# Reshaping a helical minibinder against a GyrI-like protein

The starting design was an 80-residue helical minibinder aimed at a GyrI-like domain-containing protein from Dactylosporangium.

Target sequence: MTEVYQLRAADLDSRPSAVVRACLPAGQIAGWLPGALRRVRHELARQHVEPVGPPFVRYAPDEDGIGVDAGYLVSEPIEDNGDVVASGLPGGPAVIAIHVERPAETVDAWQALDDWLWSRGFRASGPPWEYWTDGPEDGSGRGTVDVFLPYRWR

Starting binder: MSRRRRRRRGRESEREIALELMLKAYKVYKKQFRRRGGRRGFSPGEERAILAEALKIAKEMGVSEKLARAMLRMVLPMFE

Predicted structure:
């Protein structure tokens, strides 16, 4: 498939989030995600905190598997409750691959983001995250995402 | 399994393999980080050893060196 997504750089504000976390085999993440996002939305409603923008997923490897944060940016920090915990996404510069079709374009997009940084004397400052602009309600892992890779000078 | 099924399964496997490679890159860094007693910053020799191990893993997994380097770069900040 020919890549159709666009790359753009932006300077982000640091933002609080509400997430559920899991440590899973990679093949189990897609099926887990819809329930995770529903749990976050239910808790936000209970706390009267508004989600900001689309849901996001951030990957963070761990000794026991793929760490995954799934949730929403929020208008104000939440209070932790059970599985749903306060977290955040970093501020500062990021390169963004816009309108990436999962799963087919995901690997190419990650490589393109890394190439964009490296060719310009930058380096990643943390793991990527994905905003789901379409999906992931059916558990398939298919959808459209904007992929963010935060960066700094090398 | 039909060729189309294998190709679809192969695409899902490539995504899963990329996440697995990210995990393995993390483990390579973690091993070296432990050897350093948890101190920040890897020496050039340590970076070369980390890269060599990650490239060996990528070869065993059938994935490109380019992807392995990308994963190492994305994971490195967790150890700085």
């Amino acid at each position: 498939m020919t890549e159709v997504y666009q790359l753009r750089a932006a300077d982000l504000d640091s933002r609080p989030s509400a997430v559920v976390r899991a440590c899973l085999p990679a093949g189990q993440i897609a099926g887990w995600l819809p329930g995770a996002l529903r749990r976050v939305r239910h808790e936000l409603a209970r706390q009267h905190v508004e989600p900001v923008g689309p849901p996001f997923v951030r990957y963070a490897p761990d000794e026991d598997g793929i760490g995954v944060d799934a949730g929403y940016l929020v208008s104000e920090p939440i209070e932790d409750n059970g599985d749903v915990v306060a977290s955040g996404l970093p501020g500062g510069p990021a390169v963004i691959a816009i309108h990436v079709e999962r799963p087919a374009e995901t690997v190419d997009a990650w490589q393109a983001l890394d190439d964009w940084l490296w060719s310009r004397g930058f380096r990643a400052s943390g793991p990527p995250w994905e905003y789901w602009t379409d999906g992931p309600e059916d558990g398939s892992g298919r959808g459209t995402v904007d992929v963010f890779l935060p960066y700094r000078w090398r | 399994m039909s060729r189309r099924r294998r190709r679809r399964r192969g695409r899902e496997s490539e995504r899963e393999i990329a996440l697995e490679l990210m995990l393995k890159a993390y483990k390579v860094y973690k091993k070296q980080f432990r050897r350093r007693g948890g101190r920040r910053g890897f020496s050039p020799g340590e970076e070369r050893a980390i890269l060599a191990e990650a490239l060996k893993i990528a070869k065993e997994m059938g994935v490109s060196e380019k992807l392995a380097r990308a994963m190492l770069r994305m994971v490195l900040p967790m150890f700085e």

The binder lay against the target with its first and third helices. On helix 1, Leu19 and Met22 reached the target's Trp110, while Leu23, Tyr26 and Arg34 met the stretch from target Pro61 to Ile66. On helix 3, Met74 sat against target Trp110, Pro128 and Leu149. Salt bridges linked binder Lys66 to target Asp115, binder Arg73 to target Asp114, and binder Glu80 to target Arg123 and Arg152.

Every structure and outcome here came from computer prediction, not laboratory measurement. Each step applied replacements to the working design, meaning the best binder so far, and was judged against it.

## Step 1: A18F and R73F

This pair was expected to reduce affinity sharply, and it was dropped. Binder Ala18 had only grazed target Val107 and Trp110, while Arg73 had paired with target Asp114 and leaned on Trp118. Phenylalanine could have crowded the first site and offered no polar partner at the second, but without a reliable pose the cause stayed open.

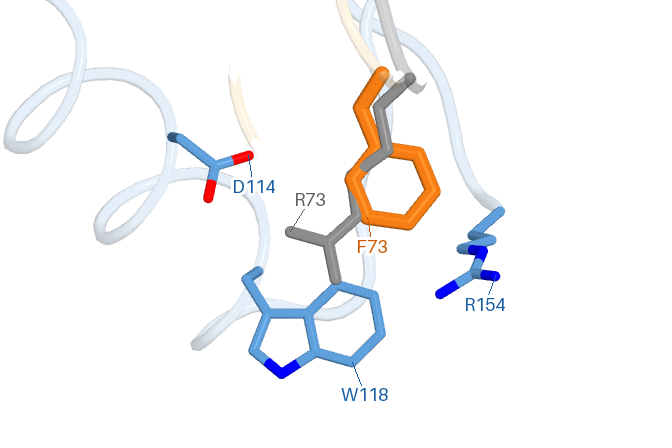
R73F near target Asp114 and Trp118, with the old side chain gray, the new one orange and target residues blue. Only one of the repeated predictions is pictured each time, with dashes for its possible hydrogen bonds; the text goes by what most predictions agree on, which may be fewer bonds.

## Step 2: R15K, A70R and M74V

Predicted binding was greatly reduced, so the start was retained. No dependable complex emerged. Lysine preserved binder position 15's positive charge near target Arg102, and arginine added bulk where Ala70 had touched target Asp114. Valine may have been too short to fill Met74's hydrophobic site.

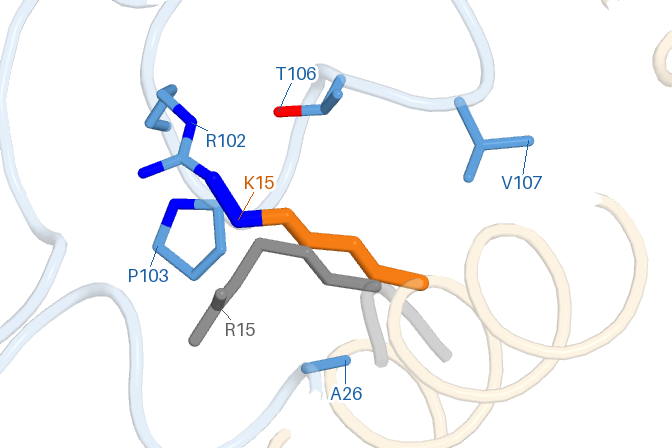
R15K beside target Arg102, Pro103 and Thr106.

## Step 3: E20W and M78F

These replacements were expected to reduce affinity and were not kept. Binder position 20 had no stable target contact before or after. Phe78 retained methionine's contact with target Pro61 and added Pro127, so the contacts did not explain the loss.

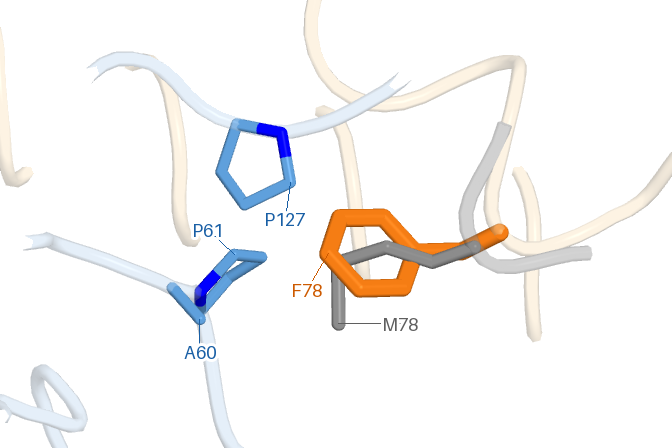
M78F with target Pro61 and Pro127.

## Step 4: E20M and L23V

Predicted binding was essentially unchanged, and the working design stood. Binder Val23 met target Gly65 and Ile66 just as leucine had, and Met20 found no lasting partner. A shorter hydrophobic side chain apparently sufficed at 23.

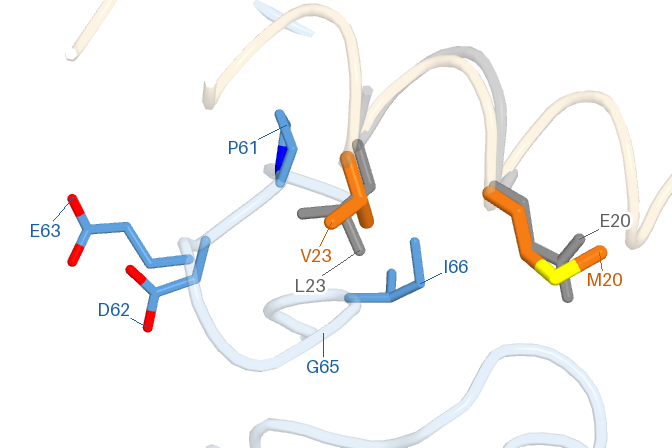
L23V and E20M near target Gly65 and Ile66.

## Step 5: K27E, A70S and E80I

The variant was set aside, with predicted binding much reduced. Binder Ser70 gained a hydrogen bond to target Asp114, but Ile80 gave up the salt bridges to target Arg123 and Arg152. Binder Glu27 hardly reached target Glu63, where lysine had rested, and Arg34's bridge to that residue disappeared. Repulsion between the glutamates was one plausible contributor.

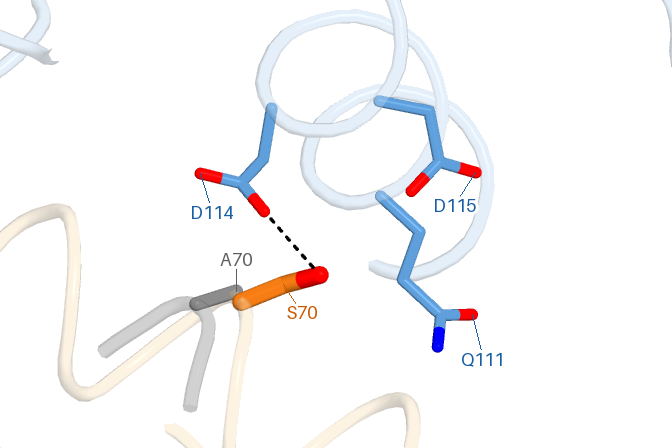
A70S beside target Gln111 and Asp114.

## Step 6: K27N and A70E

A large drop in affinity was predicted, and neither replacement was kept. The binder could not be placed with confidence. Asn27 removed a positive charge near target Glu63, and Glu70 put an acid where alanine had touched target Asp114. Both probably suited these acidic surroundings poorly.

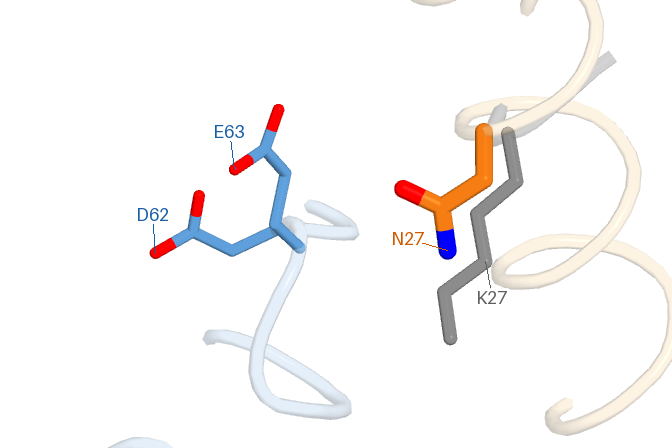
K27N near target Asp62 and Glu63, with the variant laid onto the earlier pose.

## Step 7: R8L, L19W and E80R

This combination was expected to reduce affinity severely and was discarded. Binder Leu8 removed a like-charge encounter with target Arg142, while Arg80 lost glutamate's salt bridges. Binder Trp19 touched the same target residues as leucine: Ala26, Tyr59, Ile66 and Trp110. Its bulk may have disturbed the fit, since neighboring Met22 lost contact with target Trp110.

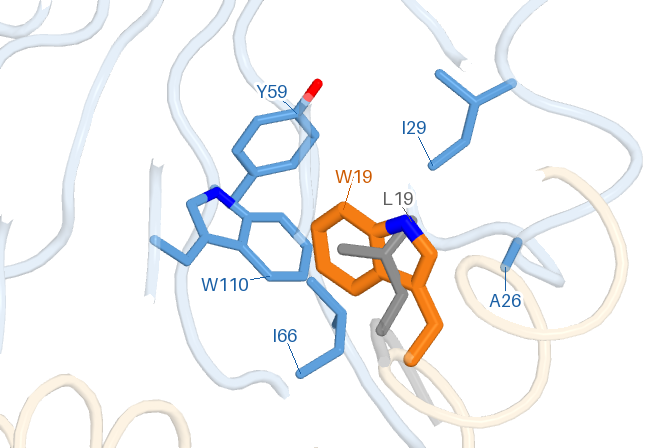
L19W among target Ala26, Tyr59, Ile66 and Trp110.

## Step 8: P77I and E80Q

Predicted binding fell steeply, leaving the start in place. Binder Pro77 had rested on the target's Ser125 and Gly126 loop, where branched isoleucine might fit badly. Gln80 removed the charge that had paired with target arginines. With no trustworthy pose, neither explanation could be checked.

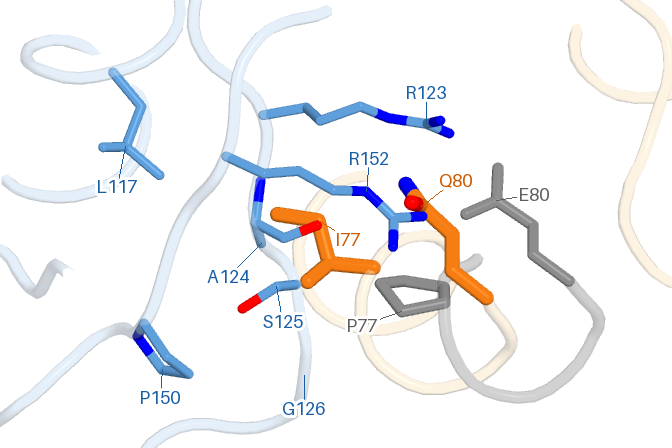
P77I and E80Q near target Arg123, Ser125, Gly126 and Arg152, with the variant laid onto the earlier pose.

## Step 9: R8Y, R34K and P77A

Predicted binding was reduced, and the set was rejected. Binder Tyr8 gained packing against target Pro103 and Arg142, but Lys34 failed to keep arginine's bridge to target Glu63. Binder Ala77 touched target Ala124 and Ser125, leaving Gly126. The losses at 34 and 77 may have outweighed the gain.

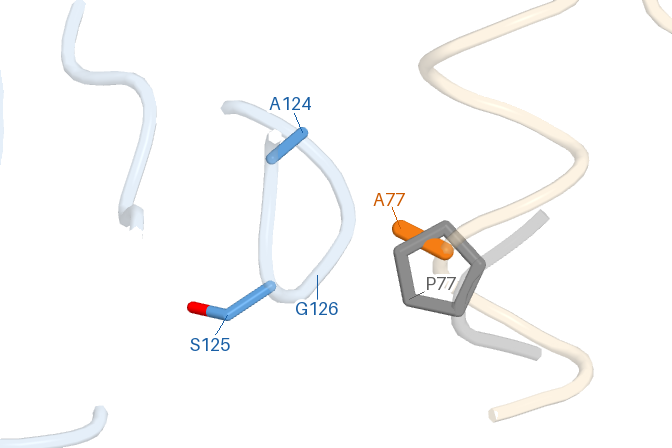
P77A beside target Ala124, Ser125 and Gly126.

## Step 10: A70T and M74F

This pair was expected to enhance affinity and became the working design. Binder Thr70 added a hydrogen bond to target Asp114 and packing against Gln111. Binder Phe74 kept methionine's contacts with target Trp110, Pro128 and Leu149 and also reached Asp114, although binder Met22 and Met71 lost touch with that tryptophan.

The ring plausibly filled the hydrophobic site more fully, while threonine supplied a compact hydrogen-bond donor. Serine had made the same bond in step 5, so the bond alone guaranteed nothing, and neither replacement was tested separately.

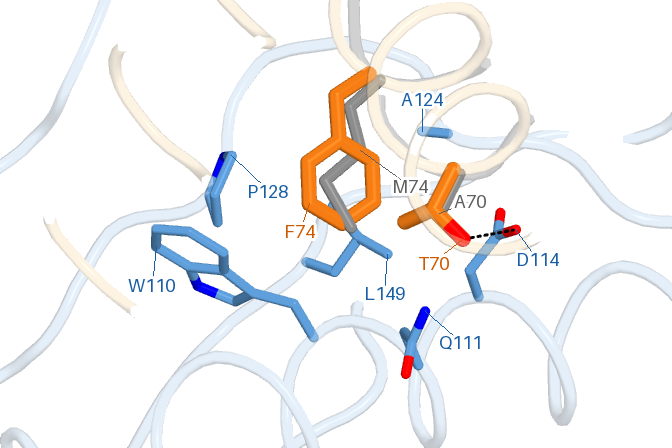
M74F and A70T with target Trp110, Gln111, Asp114, Pro128 and Leu149.

## Step 11: R3M and L67Y

Affinity was predicted to decline, so both were dropped. In the working design, binder Arg3 formed a salt bridge with target Asp108, which methionine could not replace. Binder Tyr67 touched target Val107 and Gln111 as leucine had, so its extra bulk bought no new partner.

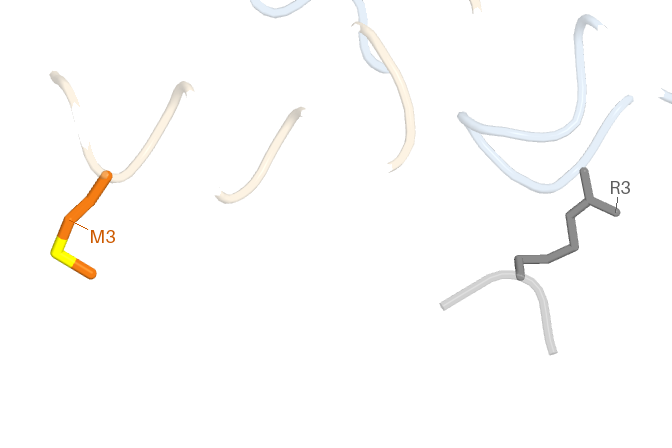
R3M, with the old binder laid onto the new pose and no target residue close enough to draw.

## Step 12: L23F, Q32W and R73H

Predicted binding stayed about level, and nothing was carried forward. Binder Phe23 kept target Gly65 but exchanged Ile66 for Asp64, while position 32 stayed clear of the target. Binder His73 traded the salt bridge for hydrogen bonds to target Asp114 and Trp118, packing against both. A full positive charge therefore seemed unnecessary there.

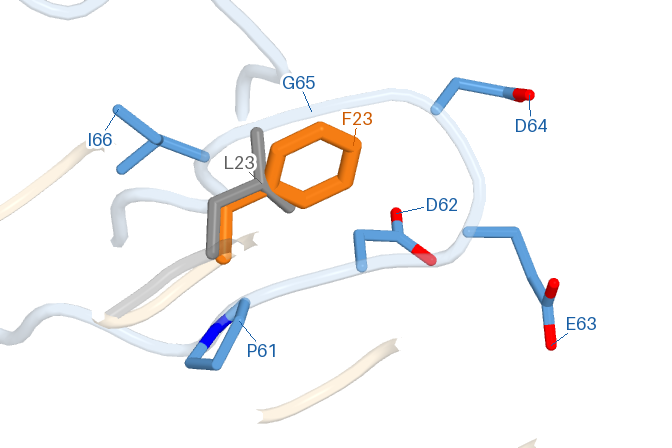
L23F along target Asp64, Gly65 and Ile66.

## Step 13: R6Q and R73L

These were expected to reduce affinity and were not adopted. Binder position 6 had no stable target contact in either form, making Leu73 the likelier cause. It only brushed target Asp114 and no longer packed against Trp118. Unlike arginine or histidine, it had no polar group to offer the aspartate.

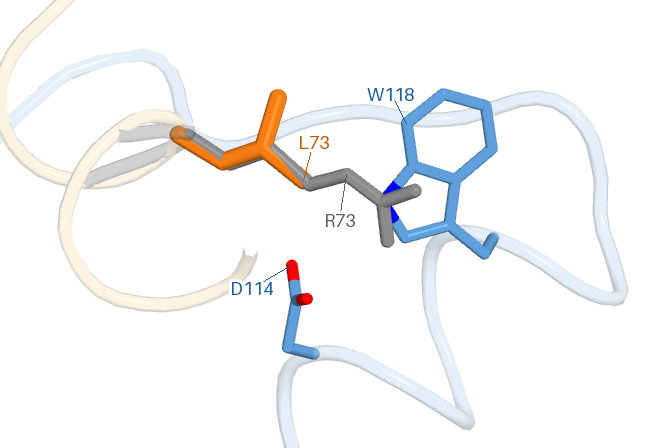
R73L near target Asp114 and Trp118.

## Step 14: K31R and E46D

Predicted binding was effectively unchanged, and the working design stayed. Both binder replacements conserved charge at positions with no lasting target contact, one on helix 1 and the other on helix 2.

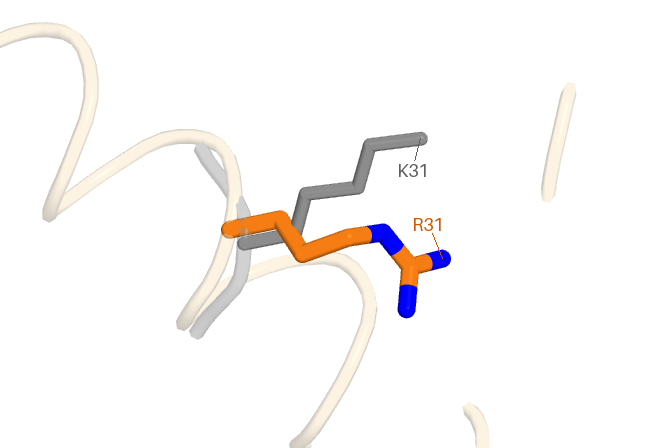
K31R, with no target residue close enough to draw.

## Step 15: R5A, R15F and R73H

Predicted binding was improved, and all three entered the working design. Binder Arg15 had packed against target Arg102, Pro103 and Thr106, placing positive charges together. Phe15 kept that packing, removed the repulsion and reached target Tyr59 and Trp110, aromatic neighbors well suited to its ring.

Binder His73 again hydrogen-bonded to target Asp114 and Trp118, while position 5 remained out of contact. Because histidine had appeared in the neutral step 12, Phe15 looked the likeliest source of the gain, though it was never isolated.

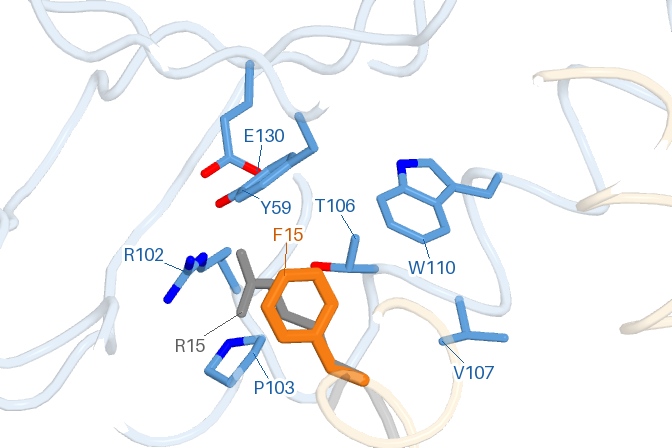
R15F among target Tyr59, Arg102, Pro103, Thr106 and Trp110.

## Step 16: E20D and M78Y

No clear change in affinity was predicted, so the pair was left out. Binder Glu20 by now hydrogen-bonded to the backbone of target Ala26, a link the shorter aspartate lost. Binder Tyr78 kept target Pro61 and added Pro127. These effects may have cancelled, or both may have been minor.

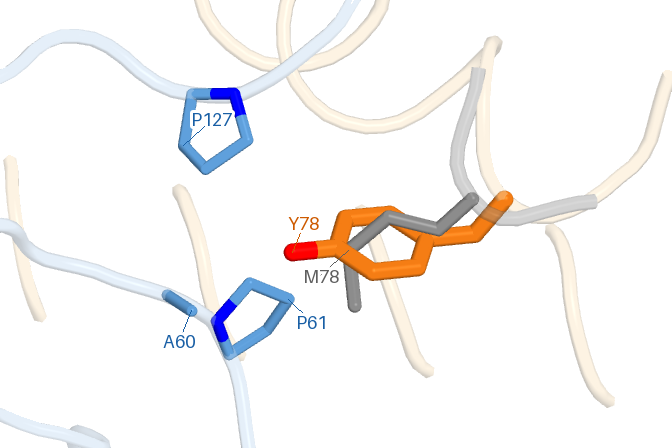
M78Y with target Pro61 and Pro127.

## Step 17: L23F, R40Y and M78Y

Predicted binding again held steady, and the working design remained. Binder Phe23 spread along target Asp62 through Gly65 but left Ile66, Tyr78 again reached target Pro127, and loop position 40 stayed uninvolved. Broader contact at these sites brought no evident benefit.

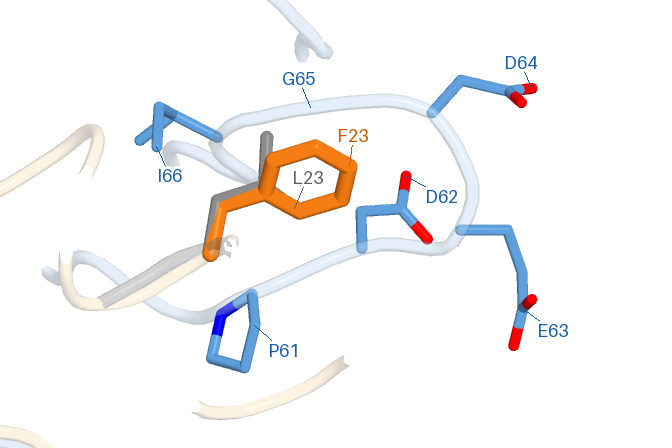
L23F along target Asp62 through Ile66.

## Step 18: R11A, E12V and E20Q

Predicted binding was about the same, and none was kept. Binder Ala11 lost a salt bridge to target Asp108 and a hydrogen bond to the Ala104 backbone. Val12 lost a bridge to target Arg142, and Gln20 lost the bond to target Ala26. These polar links apparently contributed little overall, perhaps because water competed for them.

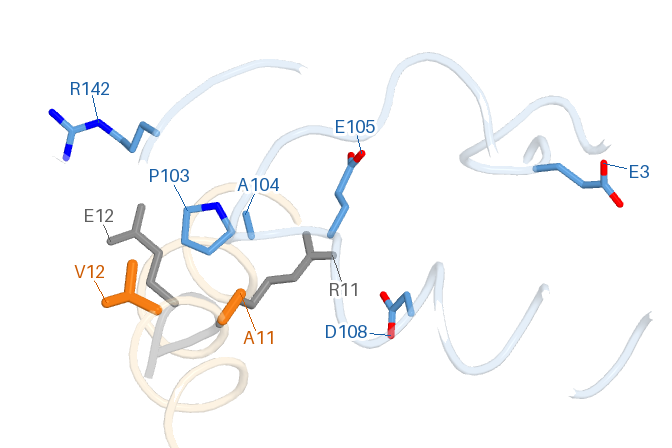
R11A and E12V near target Pro103, Ala104, Asp108 and Arg142.

## Step 19: E12Y, K30R and E80R

Affinity was expected to remain similar, and the variant was not adopted. Binder Tyr12 touched target Gly27 in place of Pro103, Ala104 and Arg142, and Arg30 lost lysine's bridge to target Glu63. Binder Arg80 faced target Arg152 with a like charge. That tolerance cautioned against blaming position 80 alone for earlier losses.

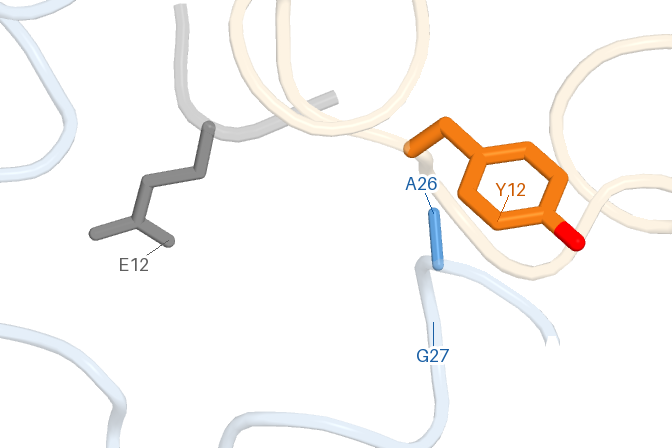
E12Y near target Ala26 and Gly27, with the old binder laid onto the new pose.

## The final design and what the target favors

The best design came from step 15 and carried R5A, R15F, A70T, R73H and M74F. Its modelled interface was confident, and its predicted binding was far better than the start's.

Final binder: MSRRARRRRGRESEFEIALELMLKAYKVYKKQFRRRGGRRGFSPGEERAILAEALKIAKEMGVSEKLARTMLHFVLPMFE

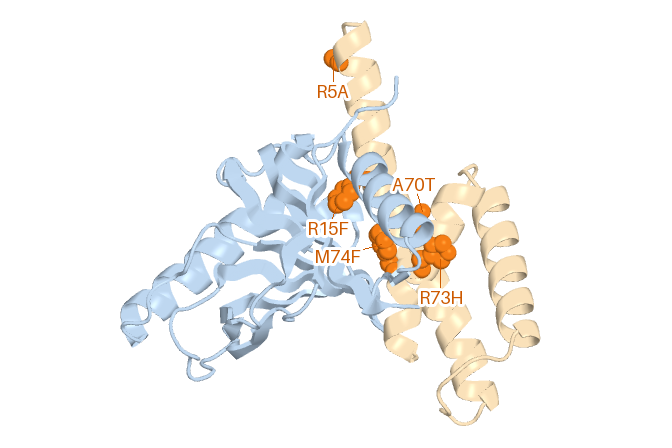
The final complex, with the target pale blue, the binder pale orange and side chains changed from the start as orange spheres.

The predictions favored hydrophobic packing around target Trp110, with phenylalanine at binder positions 15 and 74 supported by Leu19, Met22 and Met71. Beside target Asp114, they favored small, polar threonine at binder position 70 and a hydrogen-bond donor, histidine or arginine, at 73. Binder Pro77 against the target loop, and Lys27 and Arg34 near target Glu63, seemed worth preserving. Binder positions 11, 12 and 23 were forgiving, and Glu80 was dispensable in the final design.

The predictions argued against purely hydrophobic residues at binder position 73, long charged ones at 70, valine at 74, an acid at 27, and large aromatics at 18, 19 or 67. Each of these was tried alongside other replacements, so they remained cautions rather than firm rules.